# A minibinder against a bacterial GntR family regulator

The surface that the binder covered on this bacterial GntR family transcriptional regulator consisted of an exposed β-strand edge and, beside it, a largely hydrophobic patch with an acidic side chain at one end. Every structure and every effect on binding described here came from computation, and none was measured.

Target sequence: MNSFSEIAHKSGKEAGSQIMKFEVQDASPPIATELNLVTGEQVYYIKRLRFIEDNAAQLEETWMSVARFPDLTVAHMQKSKFSYIENECGIKIIGTFETFSPTFPTPEIASILRISPRDPILKIQTQAVDSNSIPLDYSLLYSNIFEFRVKYFFPR

Starting binder, 92 residues: KRRIVINIVARNPRNPGVGVEDDVIVDEDDVEDDEEGLLEQLLALFVRAMRKAKDDEEARLITEGFIKRLVFILFRVYGLLDVRIQVMYIFE

In silico complex, binder last:
Amino acid sequence: MNSFSEIAHKSGKEAGSQIMKFEVQDASPPIATELNLVTGEQVYYIKRLRFIEDNAAQLEETWMSVARFPDLTVAHMQKSKFSYIENECGIKIIGTFETFSPTFPTPEIASILRISPRDPILKIQTQAVDSNSIPLDYSLLYSNIFEFRVKYFFPR
Amino acid sequence: KRRIVINIVARNPRNPGVGVEDDVIVDEDDVEDDEEGLLEQLLALFVRAMRKAKDDEEARLITEGFIKRLVFILFRVYGLLDVRIQVMYIFE
Repeated sequence: MNSFSEIAHKSGKEAGSQIMKFEVQDASPPIATELNLVTGEQVYYIKRLRFIEDNAAQLEETWMSVARFPDLTVAHMQKSKFSYIENECGIKIIGTFETFSPTFPTPEIASILRISPRDPILKIQTQAVDSNSIPLDYSLLYSNIFEFRVKYFFPR
Repeated sequence: KRRIVINIVARNPRNPGVGVEDDVIVDEDDVEDDEEGLLEQLLALFVRAMRKAKDDEEARLITEGFIKRLVFILFRVYGLLDVRIQVMYIFE
């Protein structure tokens, strides 16, 4: 997914990203529920930090089934997760669900984004689904839109 | 403390029976009358941009940008602390 880079490019600012973590773990009960898996099934966990210029702008966490996507690599996530799913796995994505809610960061998230725990952020929960409405992924995004992103969304 | 629940369905115009659809519910007790205010101006911009969207990805990006701006207005400008917006995109 590369929509963050597209927004930054349109504003004339450079965007970048850093994969902080790419590992296999057992799905916790909440993650298994979100992915329609059994608790304990293996999932990839990908943690990525997105930047505009040198400012950390968004922390992203993604879970995907290992059994369903056994050849997923860091390179696939760096290019396009949806392209990997559709073009390499041959799975049609028929839709996505997104939930947007403002929240306050945990101390860890605040530290990573270099903000105060009292600064609000935007939490975005997202899933893509296949033709049988089975989740293909589950992502949590923590976006710092309230402190330095106003000019991208609301010209000042 | 009030909540605004806004359900937006974004659909692929190239798939018959699928289109752009928004369903906005705003609790009038928590928001000033803004028929010509920020929300109406934002909605007008969103509609114009969606009519020009060339494909599903552009429509999704336009919708995401609209929702982020809407959350900012509801949360920071109107002070509505409990905001939850759900969006469903249909690509076929």

In the starting model, the binder's third strand paired with the target's edge strand. Binder I85, V87, Y89 and F91 made backbone hydrogen bonds to target F100, E98, T96 and I94, respectively. The binder's second helix lay alongside, running from target E98 and F100 toward P102, L122 and F146. Each variant was built on the best design so far and compared with it.

## E64→R + F72→Y

With E64→R + F72→Y, the binder was predicted to bind better. Binder E64, in the second helix, had held a negative charge close to target E98. Arginine formed a salt bridge there and still lay against target F100. Further along the helix, Y72 kept the contact with target F146 and also reached R149. Turning repulsion into attraction was a plausible source of the gain, although neither mutation was tested alone. Both were carried forward.

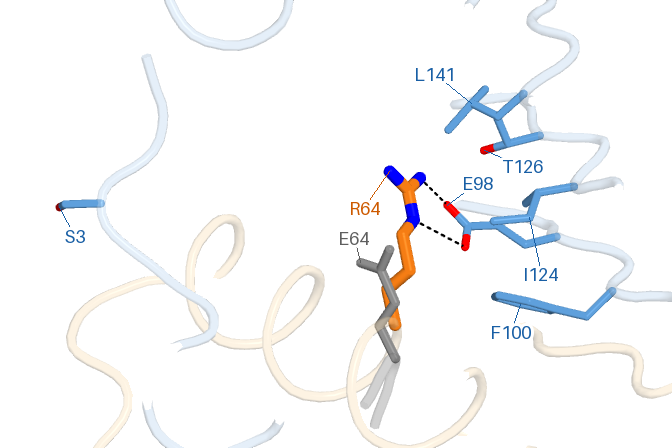
E64→R near target E98, F100 and I124, with the old side chain in gray, the new one in orange and target residues in blue. Throughout, dashed lines are the polar contacts of just the one model drawn; the discussion ignores those that don't recur across predictions.

## L61→T + R84→Y

Predicted affinity fell sharply with L61→T + R84→Y. In the best design so far, binder L61 in the second helix had no persistent target contact, while R84 on the pairing strand rested against target T99. The variant could not be placed reliably on the target, so its contacts offered no explanation and neither mutation could be singled out. Both were dropped.

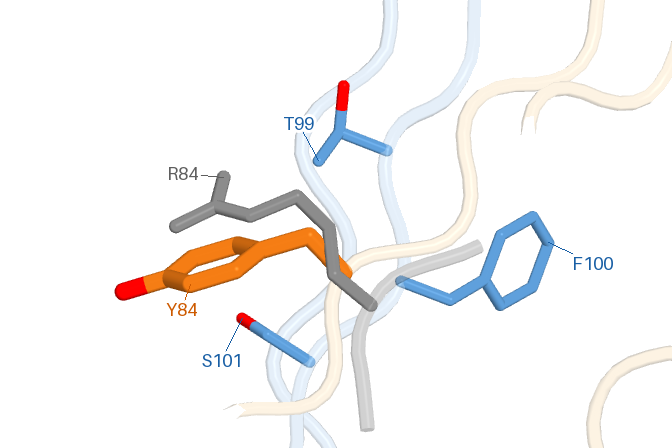
R84→Y beside target T99, F100 and S101.

## Y72→Q + E92→R

The calculation disfavored Y72→Q + E92→R, and the pair was not kept. Binder Q72 gave up the tyrosine's contacts with target F146 and R149, instead touching I145 and hydrogen bonding to its backbone. Binder R76 gained a hydrogen bond to the target F146 backbone, but binder F75 lost target P102. At the binder's C-terminus, E92 had grazed target K92, whereas arginine found no lasting partner. The new hydrogen bonds may have been poor compensation for aromatic packing, and a positive charge near a lysine may also have hurt.

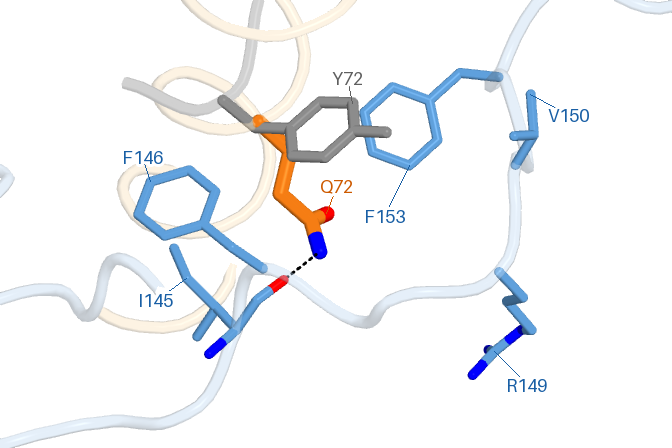
Y72→Q among target I145, F146, R149, V150 and F153.

## I73→L + Q86→E

I73→L + Q86→E brought a large predicted loss. Binder I73 in the second helix had made no regular contact with the target, and Q86 on the pairing strand had lain against target T99. An acid at 86 might have been repelled by nearby target E98, but the modelled complex was too uncertain to confirm this or to exclude an effect of L73. Neither mutation was retained.

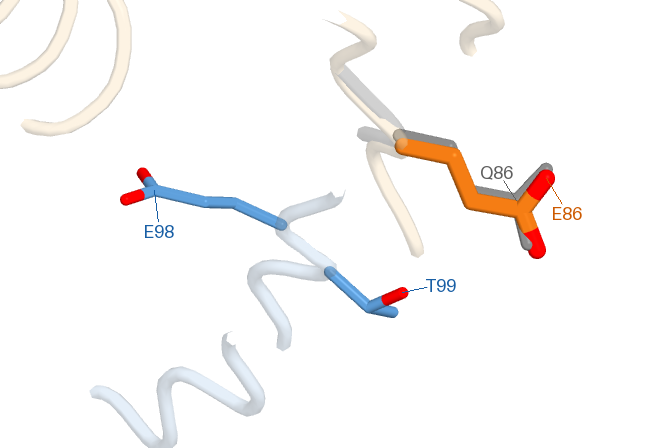
Q86→E next to target E98 and T99.

## Y89→R

The single mutation Y89→R was predicted to bind worse and was discarded. This residue of the pairing strand kept its backbone hydrogen bond to target T96, while binder R60 lost its contact with that threonine. The second arginine may have disturbed R60, which already served target E98, though the contacts only hinted at this.

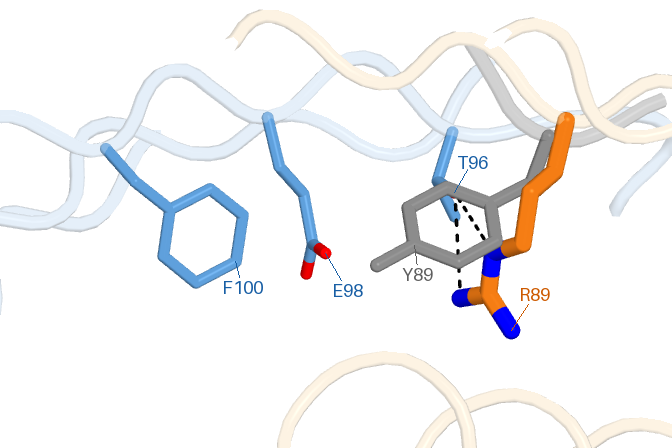
Y89→R near target T96, E98 and F100.

## I90→R + F91→Y

Predicted affinity dropped with I90→R + F91→Y, at the end of the pairing strand. Binder residue 90 only brushed target I94 and G95 with either side chain. Y91 preserved the phenylalanine's backbone bond to target I94 and its packing on I94 and G95, adding contact with I93 and a hydrogen bond to T96. These richer contacts did not explain the loss. Arginine's lower preference for β-strands, or the cost of burying a hydroxyl, may have contributed. The pair was set aside.

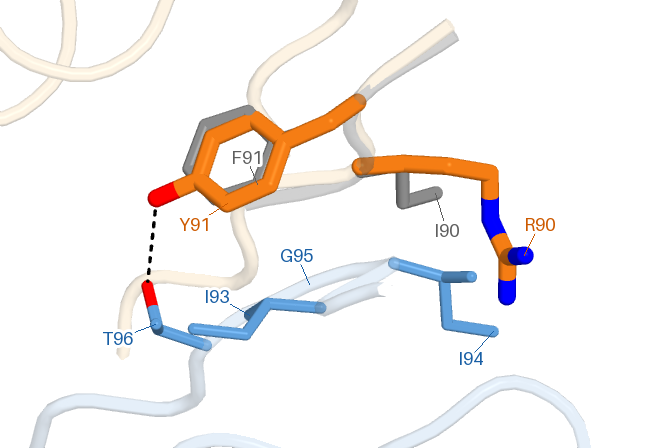
I90→R + F91→Y along target I93, I94, G95 and T96.

## E92→L

E92→L was disfavored by the calculation and was not adopted. The terminal glutamate's light contact with target K92 disappeared, and the binder shifted on the target. Binder R64 and K68 picked up target I124 and F148, respectively, while binder F75 left target F146. Together with the earlier variant containing R92, this suggested that an acid near the target lysine helped to position the binder.

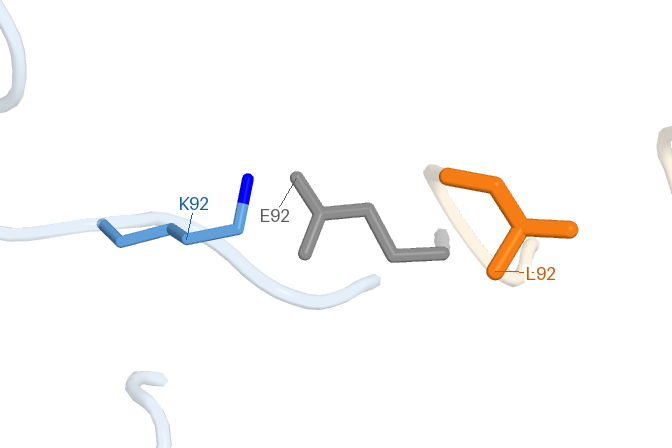
E92→L beside target K92.

## K68→S + Y89→H

K68→S + Y89→H produced a predicted gain. Binder K68, in the second helix, had hydrogen bonded to target Q58 and lain against L122 and I145. The much smaller serine only skimmed target F100, L122 and R149. H89 maintained the backbone bond to target T96, and binder F75 lost contact with target F146. Fewer contacts did not readily account for a gain, although removing a long, charged side chain from hydrophobic surroundings could have helped. Both mutations were kept, with their separate effects unknown.

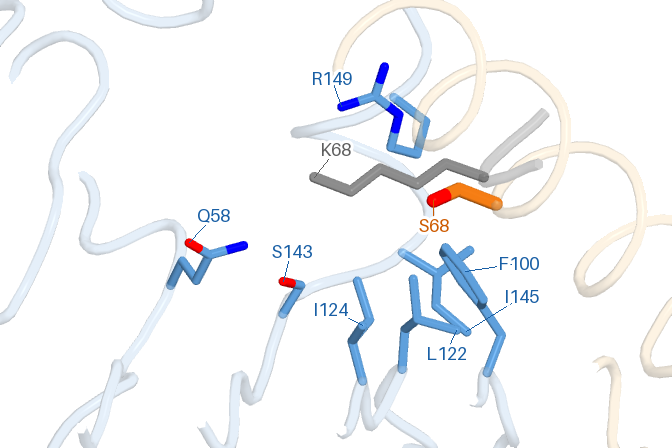
K68→S facing target Q58, F100, L122, I145 and R149.

## M88→V

Predicted affinity was essentially unchanged by M88→V. Valine at this position on the pairing strand touched target F97 just as methionine had, and binder R76 gained contact with target P120. The site apparently did not need a long side chain. The best design so far kept M88.

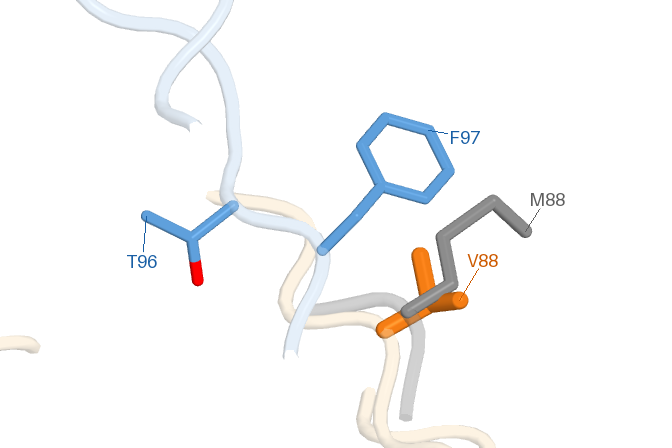
M88→V next to target T96 and F97.

## R64→W

R64→W was predicted to bind about equally well. The binder lost this residue's salt bridge to target E98, but the indole spread across target E98, F100, I124 and L141. Broader hydrophobic packing seemed to offset the lost charge pair, which implied that the salt bridge was replaceable. R64 stayed.

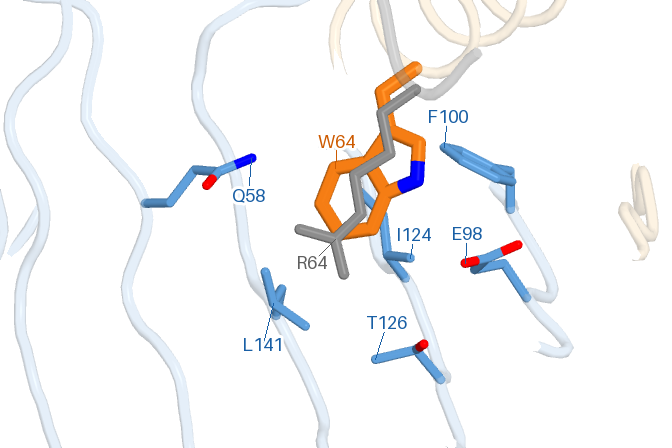
R64→W against target E98, F100, I124 and L141.

## L38→P

The calculation favored L38→P, and it was carried forward. Neither leucine nor proline in this binder loop made sustained contact with the target, so the interface did not explain the result. Proline restricts the backbone and may have steadied the binder's own fold.

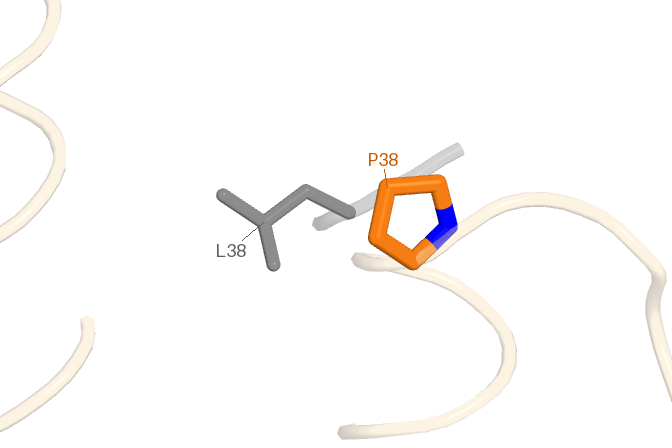
L38→P, with no target residue close enough to be drawn.

## R60→H + L61→E

Predicted affinity rose with R60→H + L61→E, in the early part of the second helix. Binder R60 had touched target F82 and formed a salt bridge with E98. Histidine instead lay against target T96 and E98 and hydrogen bonded to both. E61 retained the leucine's contacts with target S3 and I7 but no longer touched the acidic E6.

Nearby, binder D56 gained a salt bridge to target K92, binder E57 a hydrogen bond to target S80, and binder R64 closer packing on target E98. The shorter histidine may have let this end of the helix settle into a wider polar network, but the mutations were not separated. Both joined the best design so far.

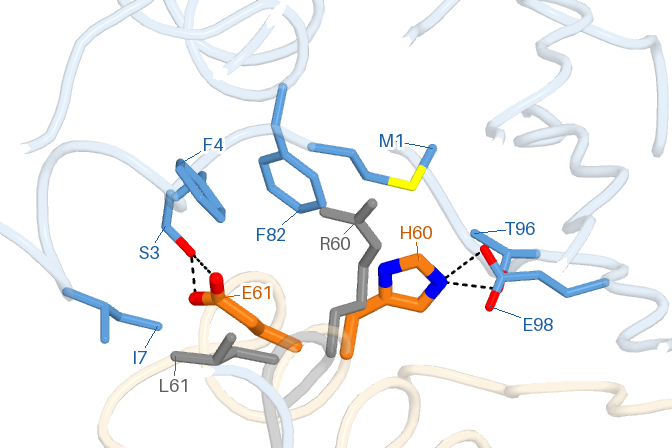
R60→H + L61→E near target S3, I7, F82, T96 and E98.

## R64→F + V87→L

R64→F + V87→L was predicted to bind much worse and was rejected. Binder F64 touched target S3, F100, I124 and L141 but lost the salt bridge to E98. On the pairing strand, L87 kept the backbone bond to target E98 and the contact with F100, and also pressed against E98. The binder's D56 salt bridge to target K92, its H60 hydrogen bond to target T96 and its Y72 contact with target F154 all disappeared.

Since tryptophan had been tolerated at 64 in an earlier background, losing the charge seemed an insufficient explanation. Leucine may have crowded the space between helix and strand, or phenylalanine, lacking the indole NH, may have been a poorer neighbor for target E98.

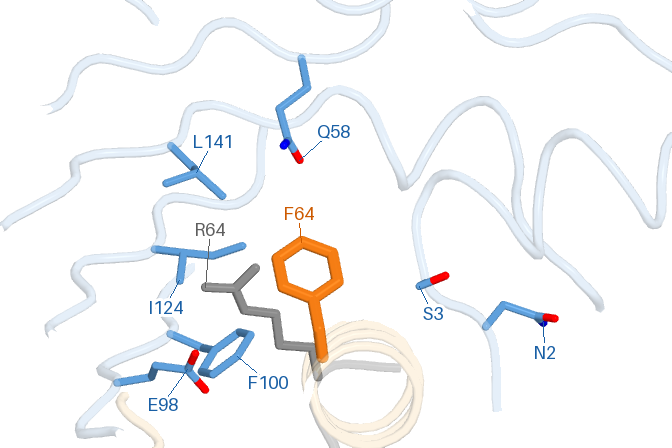
R64→F among target S3, E98, F100, I124 and L141.

## I67→V

I67→V made no appreciable difference to predicted affinity. The smaller side chain still reached target F100 from the second helix, although binder Y72 lost target F154. Either branched hydrophobic residue appeared adequate, and I67 remained.

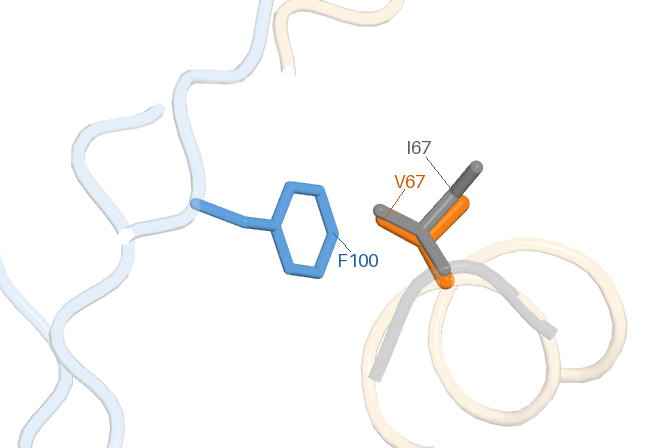
I67→V against target F100.

## R76→E + M88→Q

The calculation was indifferent to R76→E + M88→Q. Binder residue 76, late in the second helix, still touched target F146 despite the charge reversal. Q88 still met target F97, and binder E61 lost contact with target S3. Unless opposing effects cancelled, neither site depended much on its original chemistry. The pair was not carried forward.

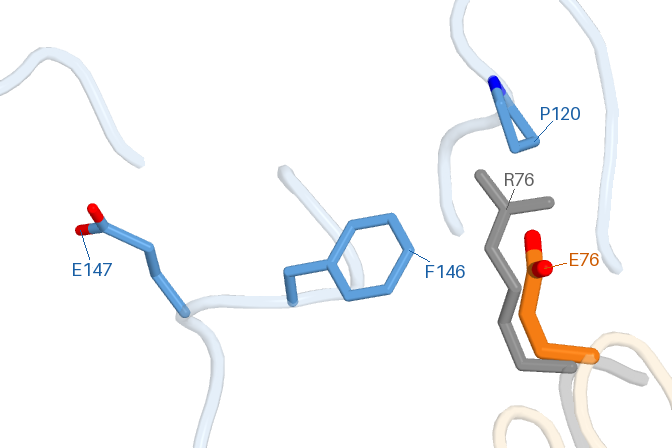
R76→E near target P120, F146 and E147.

## L45→D

The L45→D variant was predicted to bind better and became the best design so far. This position in the binder's first helix had no stable target contact before or after. Elsewhere, binder E61 gained target N2, binder R64 traded packing on target E98 for I124, and binder V71 lost target P102. These small rearrangements gave no clear explanation, and the effect was presumably indirect, through the binder's fold or charge.

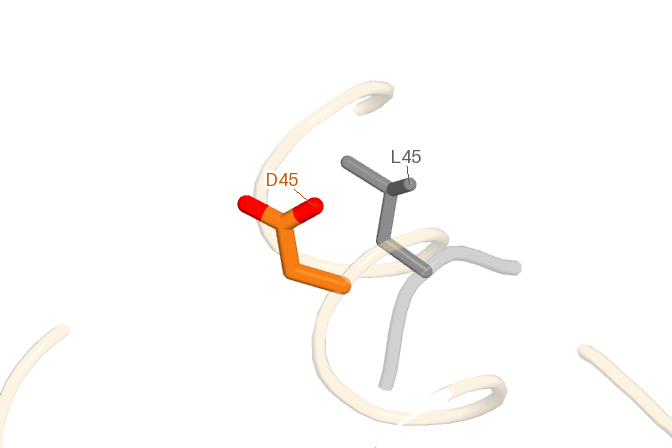
L45→D, with no target residue within drawing range.

## F75→M + M88→R

A predicted loss followed F75→M + M88→R. From the second helix, binder F75 had spanned target P102, P120 and F146, whereas methionine reached only P102. R88 still touched target F97. Binder R64 gained target L141 and binder F91 gained target T96, while binder E61 lost target N2. As position 88 had tolerated valine and glutamine, the missing ring at 75 was the likelier cause, though arginine's charge could not be ruled out. Both mutations were dropped.

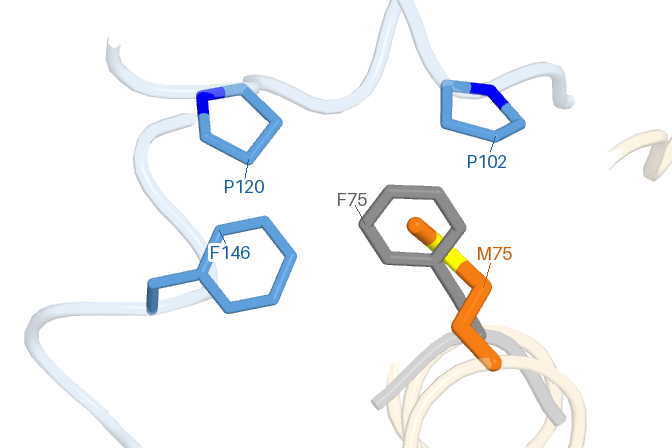
F75→M facing target P102, P120 and F146.

## R2→Y

With R2→Y, predicted affinity stayed about level. The residue lay in the binder's N-terminal loop and did not engage the target in either form. Binder R64 gained contact with target L141, and binder R69 a hydrogen bond to the target F153 backbone, with no evident benefit. R2 was retained.

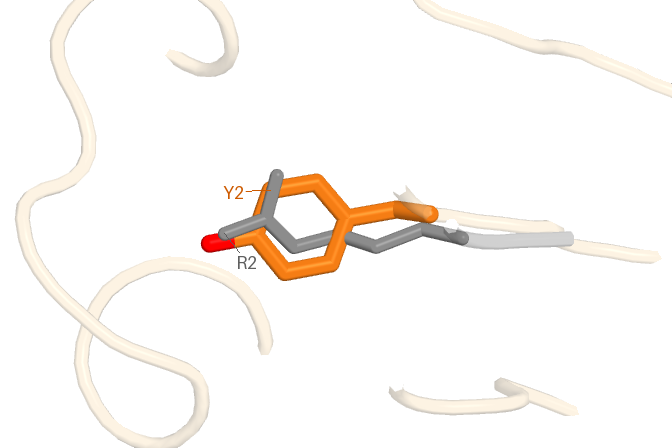
R2→Y, with no target residue near enough to be shown.

## The final design

The best design overall carried L38→P + L45→D + R60→H + L61→E + E64→R + K68→S + F72→Y + Y89→H. It was predicted to bind far better than the starting design, and its interface was modelled with confidence.

Final binder: KRRIVINIVARNPRNPGVGVEDDVIVDEDDVEDDEEGPLEQLLADFVRAMRKAKDDEEAHEITRGFISRLVYILFRVYGLLDVRIQVMHIFE

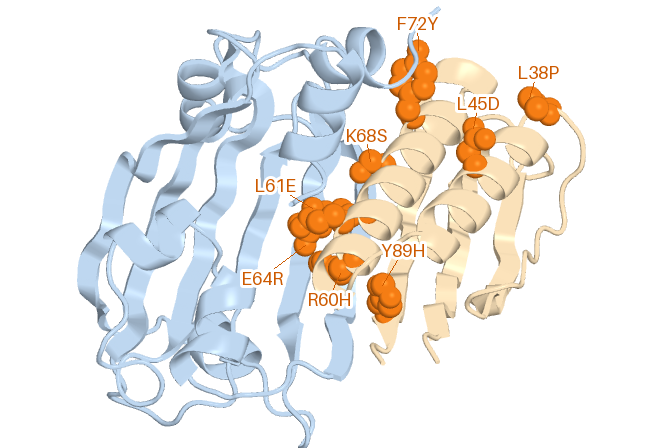
The whole final complex, with the target in pale blue, the binder in pale orange and the side chains that differ from the start as orange spheres.

## What this target wants from a binder

The favored models all paired a strand with the target's edge, through the backbones of binder 85, 87, 89 and 91. Valine at 87 and phenylalanine at 91 supplied hydrophobic packing at target F100 and around I94. Binder 88 accepted several uncharged side chains against target F97.

Along the helix, the predictions favored aromatic residues at binder 72 and 75 for the patch around target F146, P102 and P120, and a branched hydrophobic residue at 67 for F100. Near target E98, they favored a hydrogen-bonding histidine at 60 and arginine at 64, where tryptophan did about as well. The best design also had a small serine at 68, histidine at 89, glutamate at 61 by the target's N-terminus, and acids at 56 and 92 near target K92. Much of this evidence came from paired mutations, so the individual preferences remained inferences. Away from the interface, P38 and D45 were each favored on their own.

The clearest things to avoid, according to the calculations, were arginine at 89 and leucine in place of the terminal acid. Paired variants also argued against acids at 64 or 86 near target E98, against removing the rings at 72 or 75, and against the combinations L61→T + R84→Y, R64→F + V87→L and I90→R + F91→Y.